# Designing a minibinder against a GCN5-related acetyltransferase

The target is a GCN5-related protein N-acetyltransferase from Micrococcales.

Target sequence: MSVFFAPEPLADHHRVDEFTCGVSSLDDWLKRRALSNATSGASQTFVVADPSDAVVAYYSLSTGSIMRGDLPRGRRHGTPQPVPVLLIGRFAVDVAHHGAGIGRSLLQDALQRCLRLTSQIGFMFVLVHPVNDAADGFWRKYGFVDAPTEQPMLLLPLDQLRRMRLPS

Starting binder: NKKRERLKRNLEKLLQMLQKVVLKEGPKPLIPMIKFAIKKGINTKDIGNHEKFVDSMTEKQLEELKEYLIKFFKEKQKEKQ

Structure prediction before any mutation:
Amino acid sequence: MSVFFAPEPLADHHRVDEFTCGVSSLDDWLKRRALSNATSGASQTFVVADPSDAVVAYYSLSTGSIMRGDLPRGRRHGTPQPVPVLLIGRFAVDVAHHGAGIGRSLLQDALQRCLRLTSQIGFMFVLVHPVNDAADGFWRKYGFVDAPTEQPMLLLPLDQLRRMRLPS
Amino acid sequence: NKKRERLKRNLEKLLQMLQKVVLKEGPKPLIPMIKFAIKKGINTKDIGNHEKFVDSMTEKQLEELKEYLIKFFKEKQKEKQ
């Protein structure tokens, strides 16, 4: 069993070449786009690495917006148009580490980071697009709820994020 | 010197992890780690400033303290299983 470090920003020294999470588009994006997108400001990527600098899990984070009509009906009143959000655009764990609690720890880091940003930027929801039905249960356990959209979209309201007790 | 830079990064992260353990559970694990460091000739005067502390070590000292802390965290993980 290896030791893994707390999530940290993706950097040049991180090794991503052998990363495989079971979804090739998520593998390819980490390898080919994540660092350049961090440099350009398009998104930030946070990684779990081991002592050899090998990446075993990651998520991306960016700002975004959605339409008021994309919210559950009980959440639409009093919202701006468009509705400001933080997007966890990508979230993946290497297949060698599935079921080991790394995904849970990574999500807790992502939500803590979103919570810290509330003093610096405005947003009303954290947004995810689940890649498959298996990932759906994972998000719902943390309070993400359906949006009434044709494409899969889950939302975590800021008021619920603020009530969470997340480890530091 | 990529190896030295990796050793310094790893050790800083392991020290930060230990600091979190100390904040949650108390300072008990610090004493044996400090004794180990002194036995290896490591100056511990800057132990509270992780960047400065790791910068003061030889490559051999970095490697030895890194392996000590990796062993500590592996054993700590076993206790939770």

All structures and binding effects described here were computed, not measured.

## Step 1: L14F + P32E

The binder's L14, on helix 1, rested against the target's F5, while P32, on helix 2, had no lasting contact. With both substitutions, the predicted interface became stronger, and this design became the template, the basis for further changes.

F14 kept target F5 and also reached V3, whereas E32 made no steady contact. A broad aromatic ring probably covers these nonpolar loop residues better than leucine, though neither substitution was tested alone.

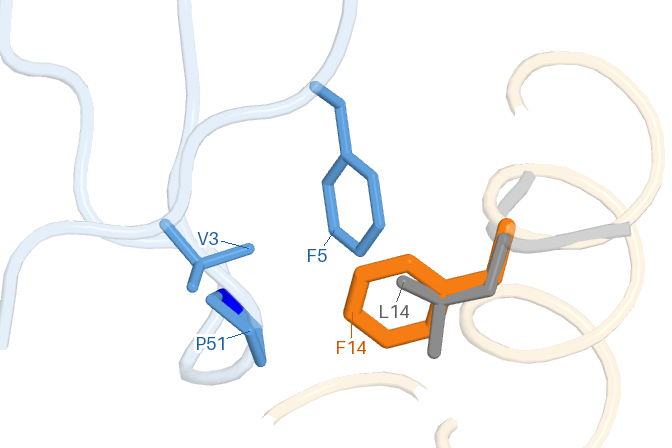
L14F beside target V3, F5 and P51, with the old side chain in gray, the new one in orange and target residues in blue. Here and below, any dashes link polar atoms that lie close in one sampled model; only those that persist from model to model count as bonds in the text.

## Step 2: R9Q + F73Y

R9, on helix 1, packed against and hydrogen-bonded to target H13, and formed a salt bridge with target D53. F73, on helix 4, only grazed target V3. The pair made predicted binding much weaker.

No reliable bound arrangement emerged. Glutamine is shorter than arginine and cannot form a salt bridge, a plausible cause, although the tyrosine may have contributed.

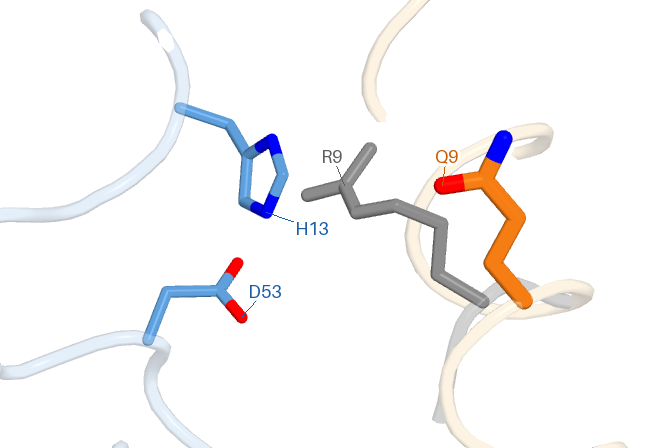
R9Q with target H13 and D53.

## Step 3: N10V + K66L

N10, on helix 1, lay against target F5 and P51 and hydrogen-bonded to the P51 backbone. K66, on helix 4, brushed P51. Following these substitutions, the modelled complex was less stable.

V10 kept the packing but lost the hydrogen bond, which its side chain cannot make, and L66 had no steady partner. The binder's R6 also lost its salt bridge to target D53. These polar losses may explain the decline.

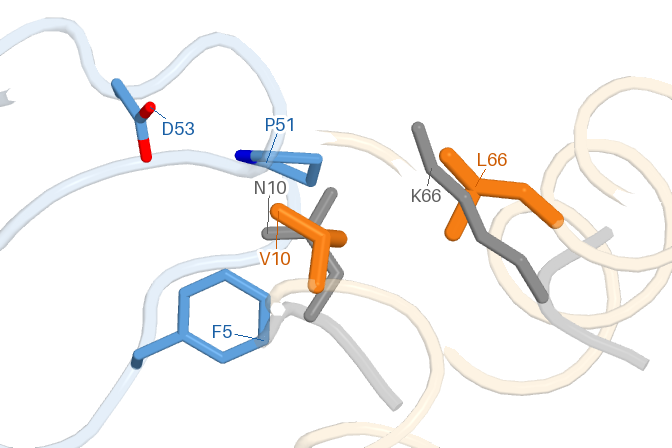
N10V + K66L with target F5, P51 and D53.

## Step 4: F14M

The template's F14 covered target V3 and F5. In terms of predicted binding, methionine was a large step backward.

M14 touched F5 and P51 but let go of V3. This lone substitution shows that the position matters, and suggests that a flexible nonpolar chain is a poor stand-in for a rigid ring.

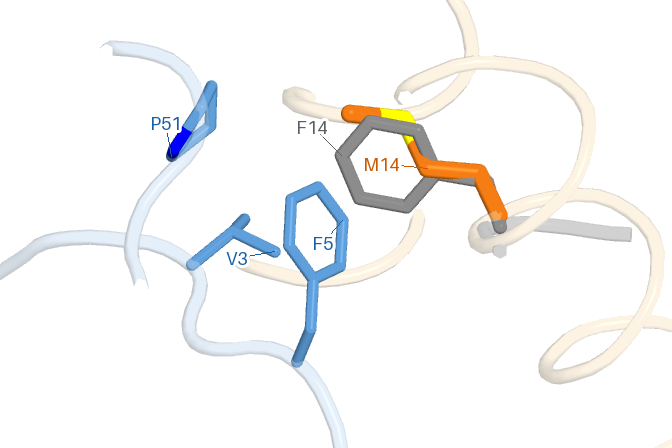
F14M with target V3, F5 and P51.

## Step 5: K74E

K74, on helix 4, made only glancing contact with target M1 and V3. Under K74E, the computed interface was about as strong as before, and the template was kept.

E74 settled against M1. Reversing the charge apparently mattered little beside these nonpolar side chains.

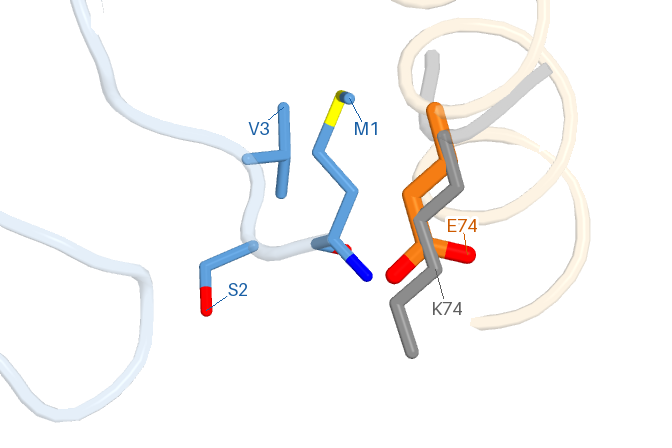
K74E with target M1, S2 and V3.

## Step 6: H50F + K74E

K74E returned alongside a change to H50, a helix 3 residue with no regular target contact. Together they made predicted binding stronger, and both entered the template.

E74 now lay against target V3, and the binder's F14 and I70 picked up target P51. F50 itself stayed off the interface. Since K74E alone was neutral, H50F seems to have been needed, perhaps acting through the binder's fold.

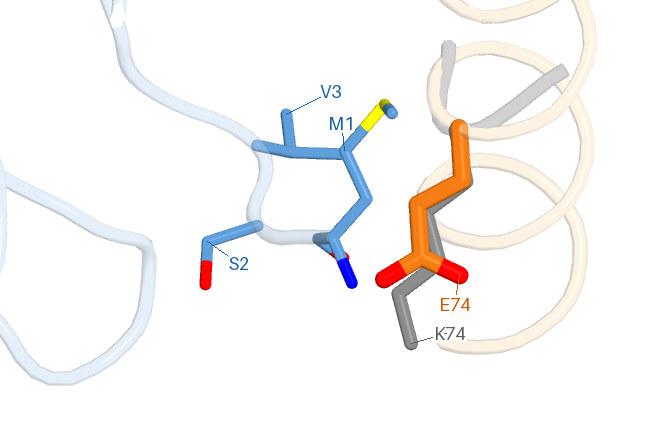
K74E with target M1, S2 and V3.

## Step 7: R6K + K78W

R6, on helix 1, packed against target S52 and D53 and formed a salt bridge with D53, despite lying near the target's positive R15. K78, on helix 4, had no steady partner. After the substitutions, the predicted complex was less stable.

K6 only skimmed P51, S52 and D53, and W78 found no lasting contact. Lysine keeps the charge, but arginine's reach and flat tip may suit this loop better.

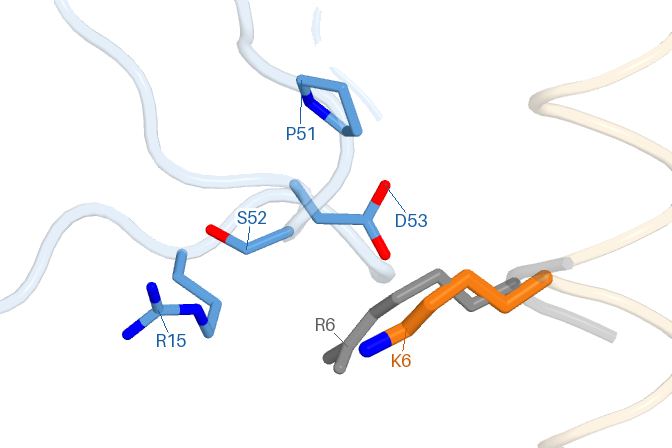
R6K with target R15, P51, S52 and D53.

## Step 8: R9T + N10D

In the template, R9 held target H13 and D53, while N10 held F5 and P51. Replacing both was a major setback for predicted binding.

The binder could not be placed with confidence. Threonine is short and uncharged, and aspartate lacks asparagine's amide hydrogen-bond donor, so either could have removed an anchor.

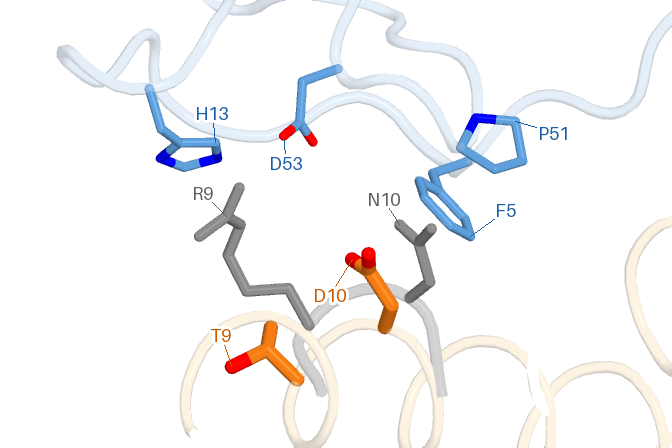
R9T + N10D with target F5, H13, P51 and D53.

## Step 9: N10L + F73L

N10 supplied its hydrogen bond to the target's P51 backbone, and F73 by now rested on target V3. With leucine at both positions, the modelled interface became much weaker.

No dependable binding geometry was found. Like valine, leucine offers no side-chain hydrogen bond at position 10, but losing the F73 ring could also have hurt.

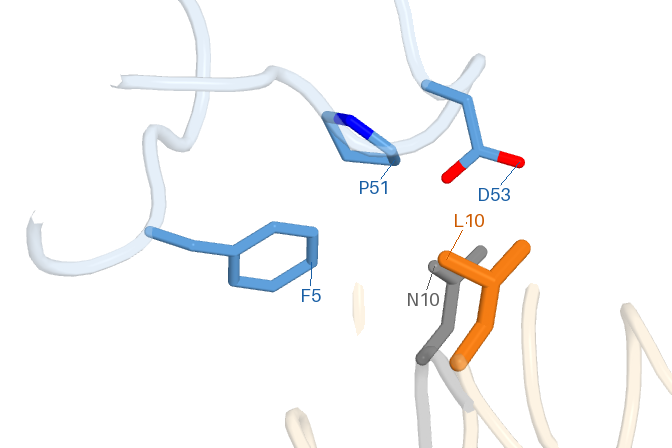
N10L with target F5, P51 and D53.

## Step 10: F14W + E74A

F14 spanned target V3, F5 and P51, and E74 touched V3. These substitutions made predicted binding weaker.

W14 contacted V3, F4 and F5 but left P51, while A74 still met V3. The binder's N10 lost its packing on P51 and F73 came off V3, even as K13 gained polar contacts. The larger ring may have shifted the binder, though E74A could share the blame.

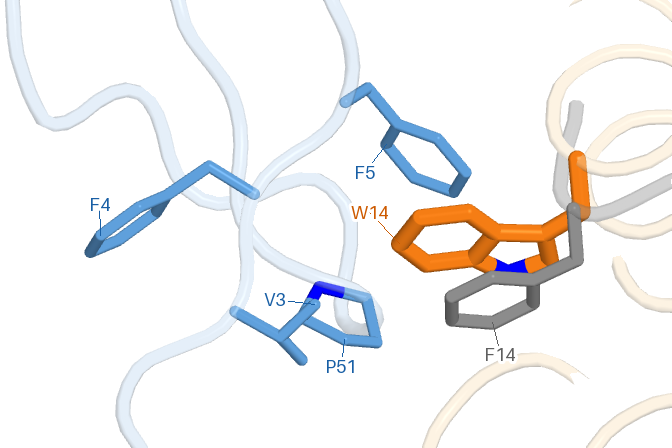
F14W with target V3, F4, F5 and P51.

## Step 11: R9E + Q77M

R9 paired with target D53 and H13, while Q77, on helix 4, leaned on target M1. Following the two changes, the computed complex was far less stable.

M77 preserved the M1 contact. E9 lost the arginine's interactions and put a negative charge near target E8, making the charge reversal the likelier cause.

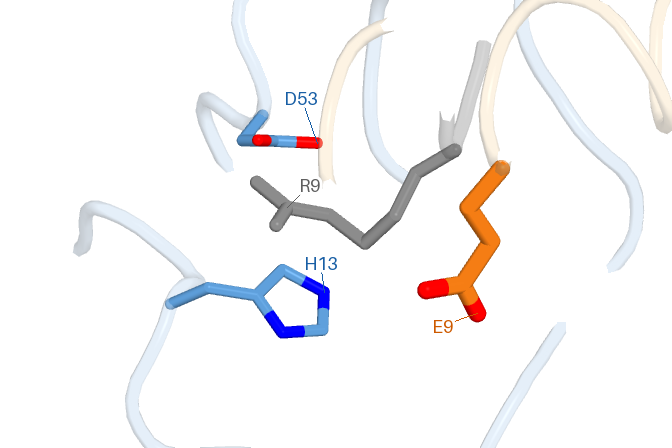
R9E with target H13 and D53.

## Step 12: R9T + K78L

Threonine again replaced the arginine linking the binder to target H13 and D53, this time alongside a change at the noncontacting K78. Predicted binding fell far below the template's.

T9 had no steady contact, and L78 barely reached target M1. The binder's R6 took up a hydrogen bond to H13, but N10 lost its own to P51. A neighboring arginine apparently could not make up for R9.

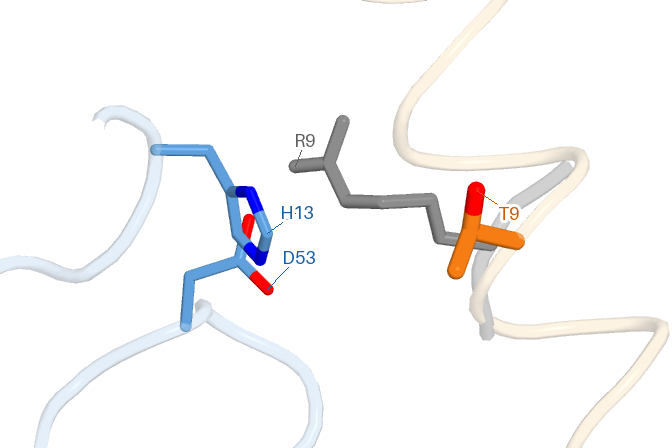
R9T with target H13 and D53.

## Step 13: F14H + K78E

F14 sat on target V3, F5 and P51, while K78 remained unengaged. Under this pair, the predicted interface became much weaker.

The binder's placement was uncertain. Histidine is aromatic but smaller and more polar than phenylalanine, probably a poor match for this greasy patch. The effect of K78E cannot be separated out.

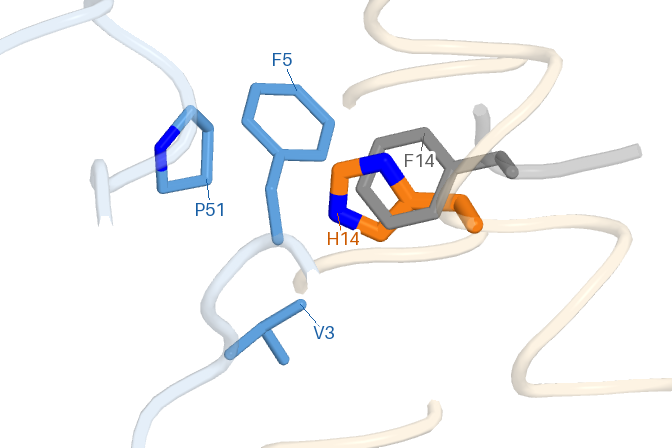
F14H with target V3, F5 and P51.

## Step 14: K13R + K78R

K13, on helix 1, lay along target F5 and formed a salt bridge with target E8, whereas K78 had no partner. The two arginines made predicted binding weaker.

R13 kept those interactions and added packing against E8, R78 stayed unengaged, and the binder's F14 slipped off target P51. The contacts give no clear explanation.

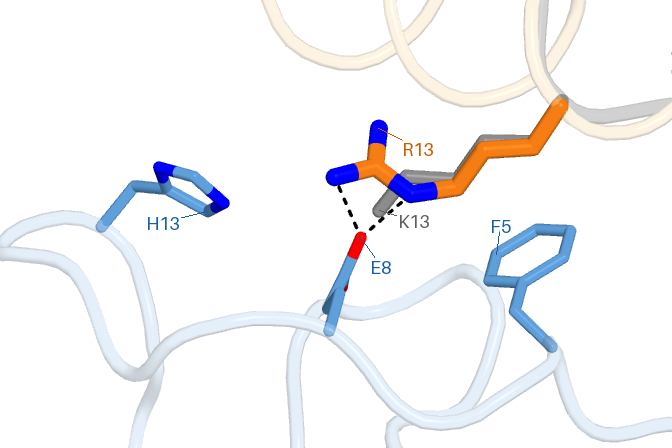
K13R with target F5, E8 and H13.

## Step 15: K66I

In this template, K66 had no persistent contact with the target. Following K66I, the modelled complex was more stable, and the substitution was carried forward.

I66 made no steady contact either, but the binder's R6 gained a hydrogen bond to the target's P51 backbone. The benefit was probably indirect, perhaps through helix packing.

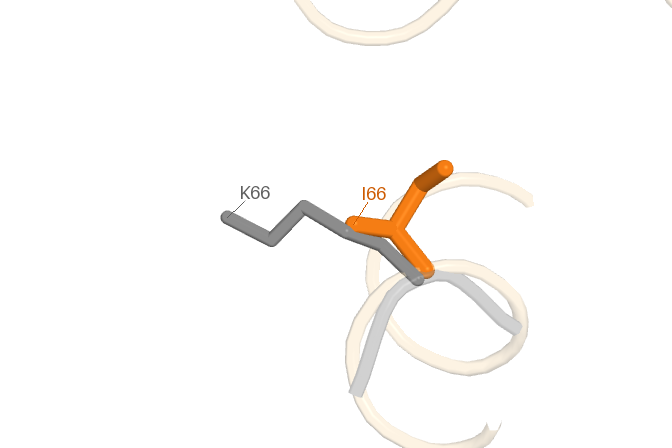
K66I, with no target residue close enough to be drawn.

## Step 16: N10M + I70S

N10 touched target F5 and hydrogen-bonded to P51, which also supported I70 on helix 4. For predicted binding, changing both was a large step backward.

No convincing bound structure emerged. Methionine lacks the amide and serine offers little nonpolar surface, so the grip on P51 may have failed from both sides.

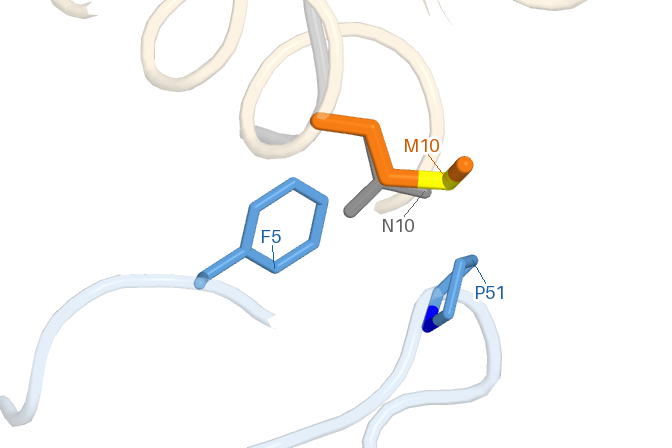
N10M with target F5 and P51.

## What this target wants

The best design came from step 15 and carried L14F + P32E + H50F + K66I + K74E. It was predicted to bind far better than the starting design, with a confidently modelled interface.

Final binder: NKKRERLKRNLEKFLQMLQKVVLKEGPKPLIEMIKFAIKKGINTKDIGNFEKFVDSMTEKQLEELIEYLIKFFEEKQKEKQ

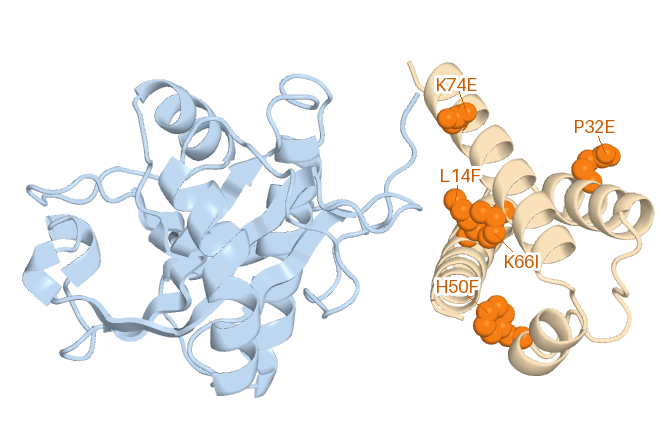
The final complex, with the target in pale blue, the binder in pale orange and side chains that differ from the start as orange spheres.

The predictions favor a binder whose helix 1 grips the target's loops with both nonpolar and polar side chains. Phenylalanine at position 14 covers target V3, F5 and P51, with M17 also resting on F5. R9 engages target H13 and D53, N10 and R6 hydrogen-bond to the P51 backbone, and K13 pairs with E8. From helix 4, I70, F73 and E74 add packing against target P51, V3 and M1. Away from the contacts, nonpolar F50 and I66 were favored, probably for indirect reasons.

The predictions argue against shortening R9 or reversing its charge, removing the amide at position 10, or putting a flexible, polar or larger residue at position 14. Even swaps between lysine and arginine at positions 6 and 13 accompanied losses. Of these warnings, only the one against F14M rests on a lone substitution, and the rest are inferences from paired changes.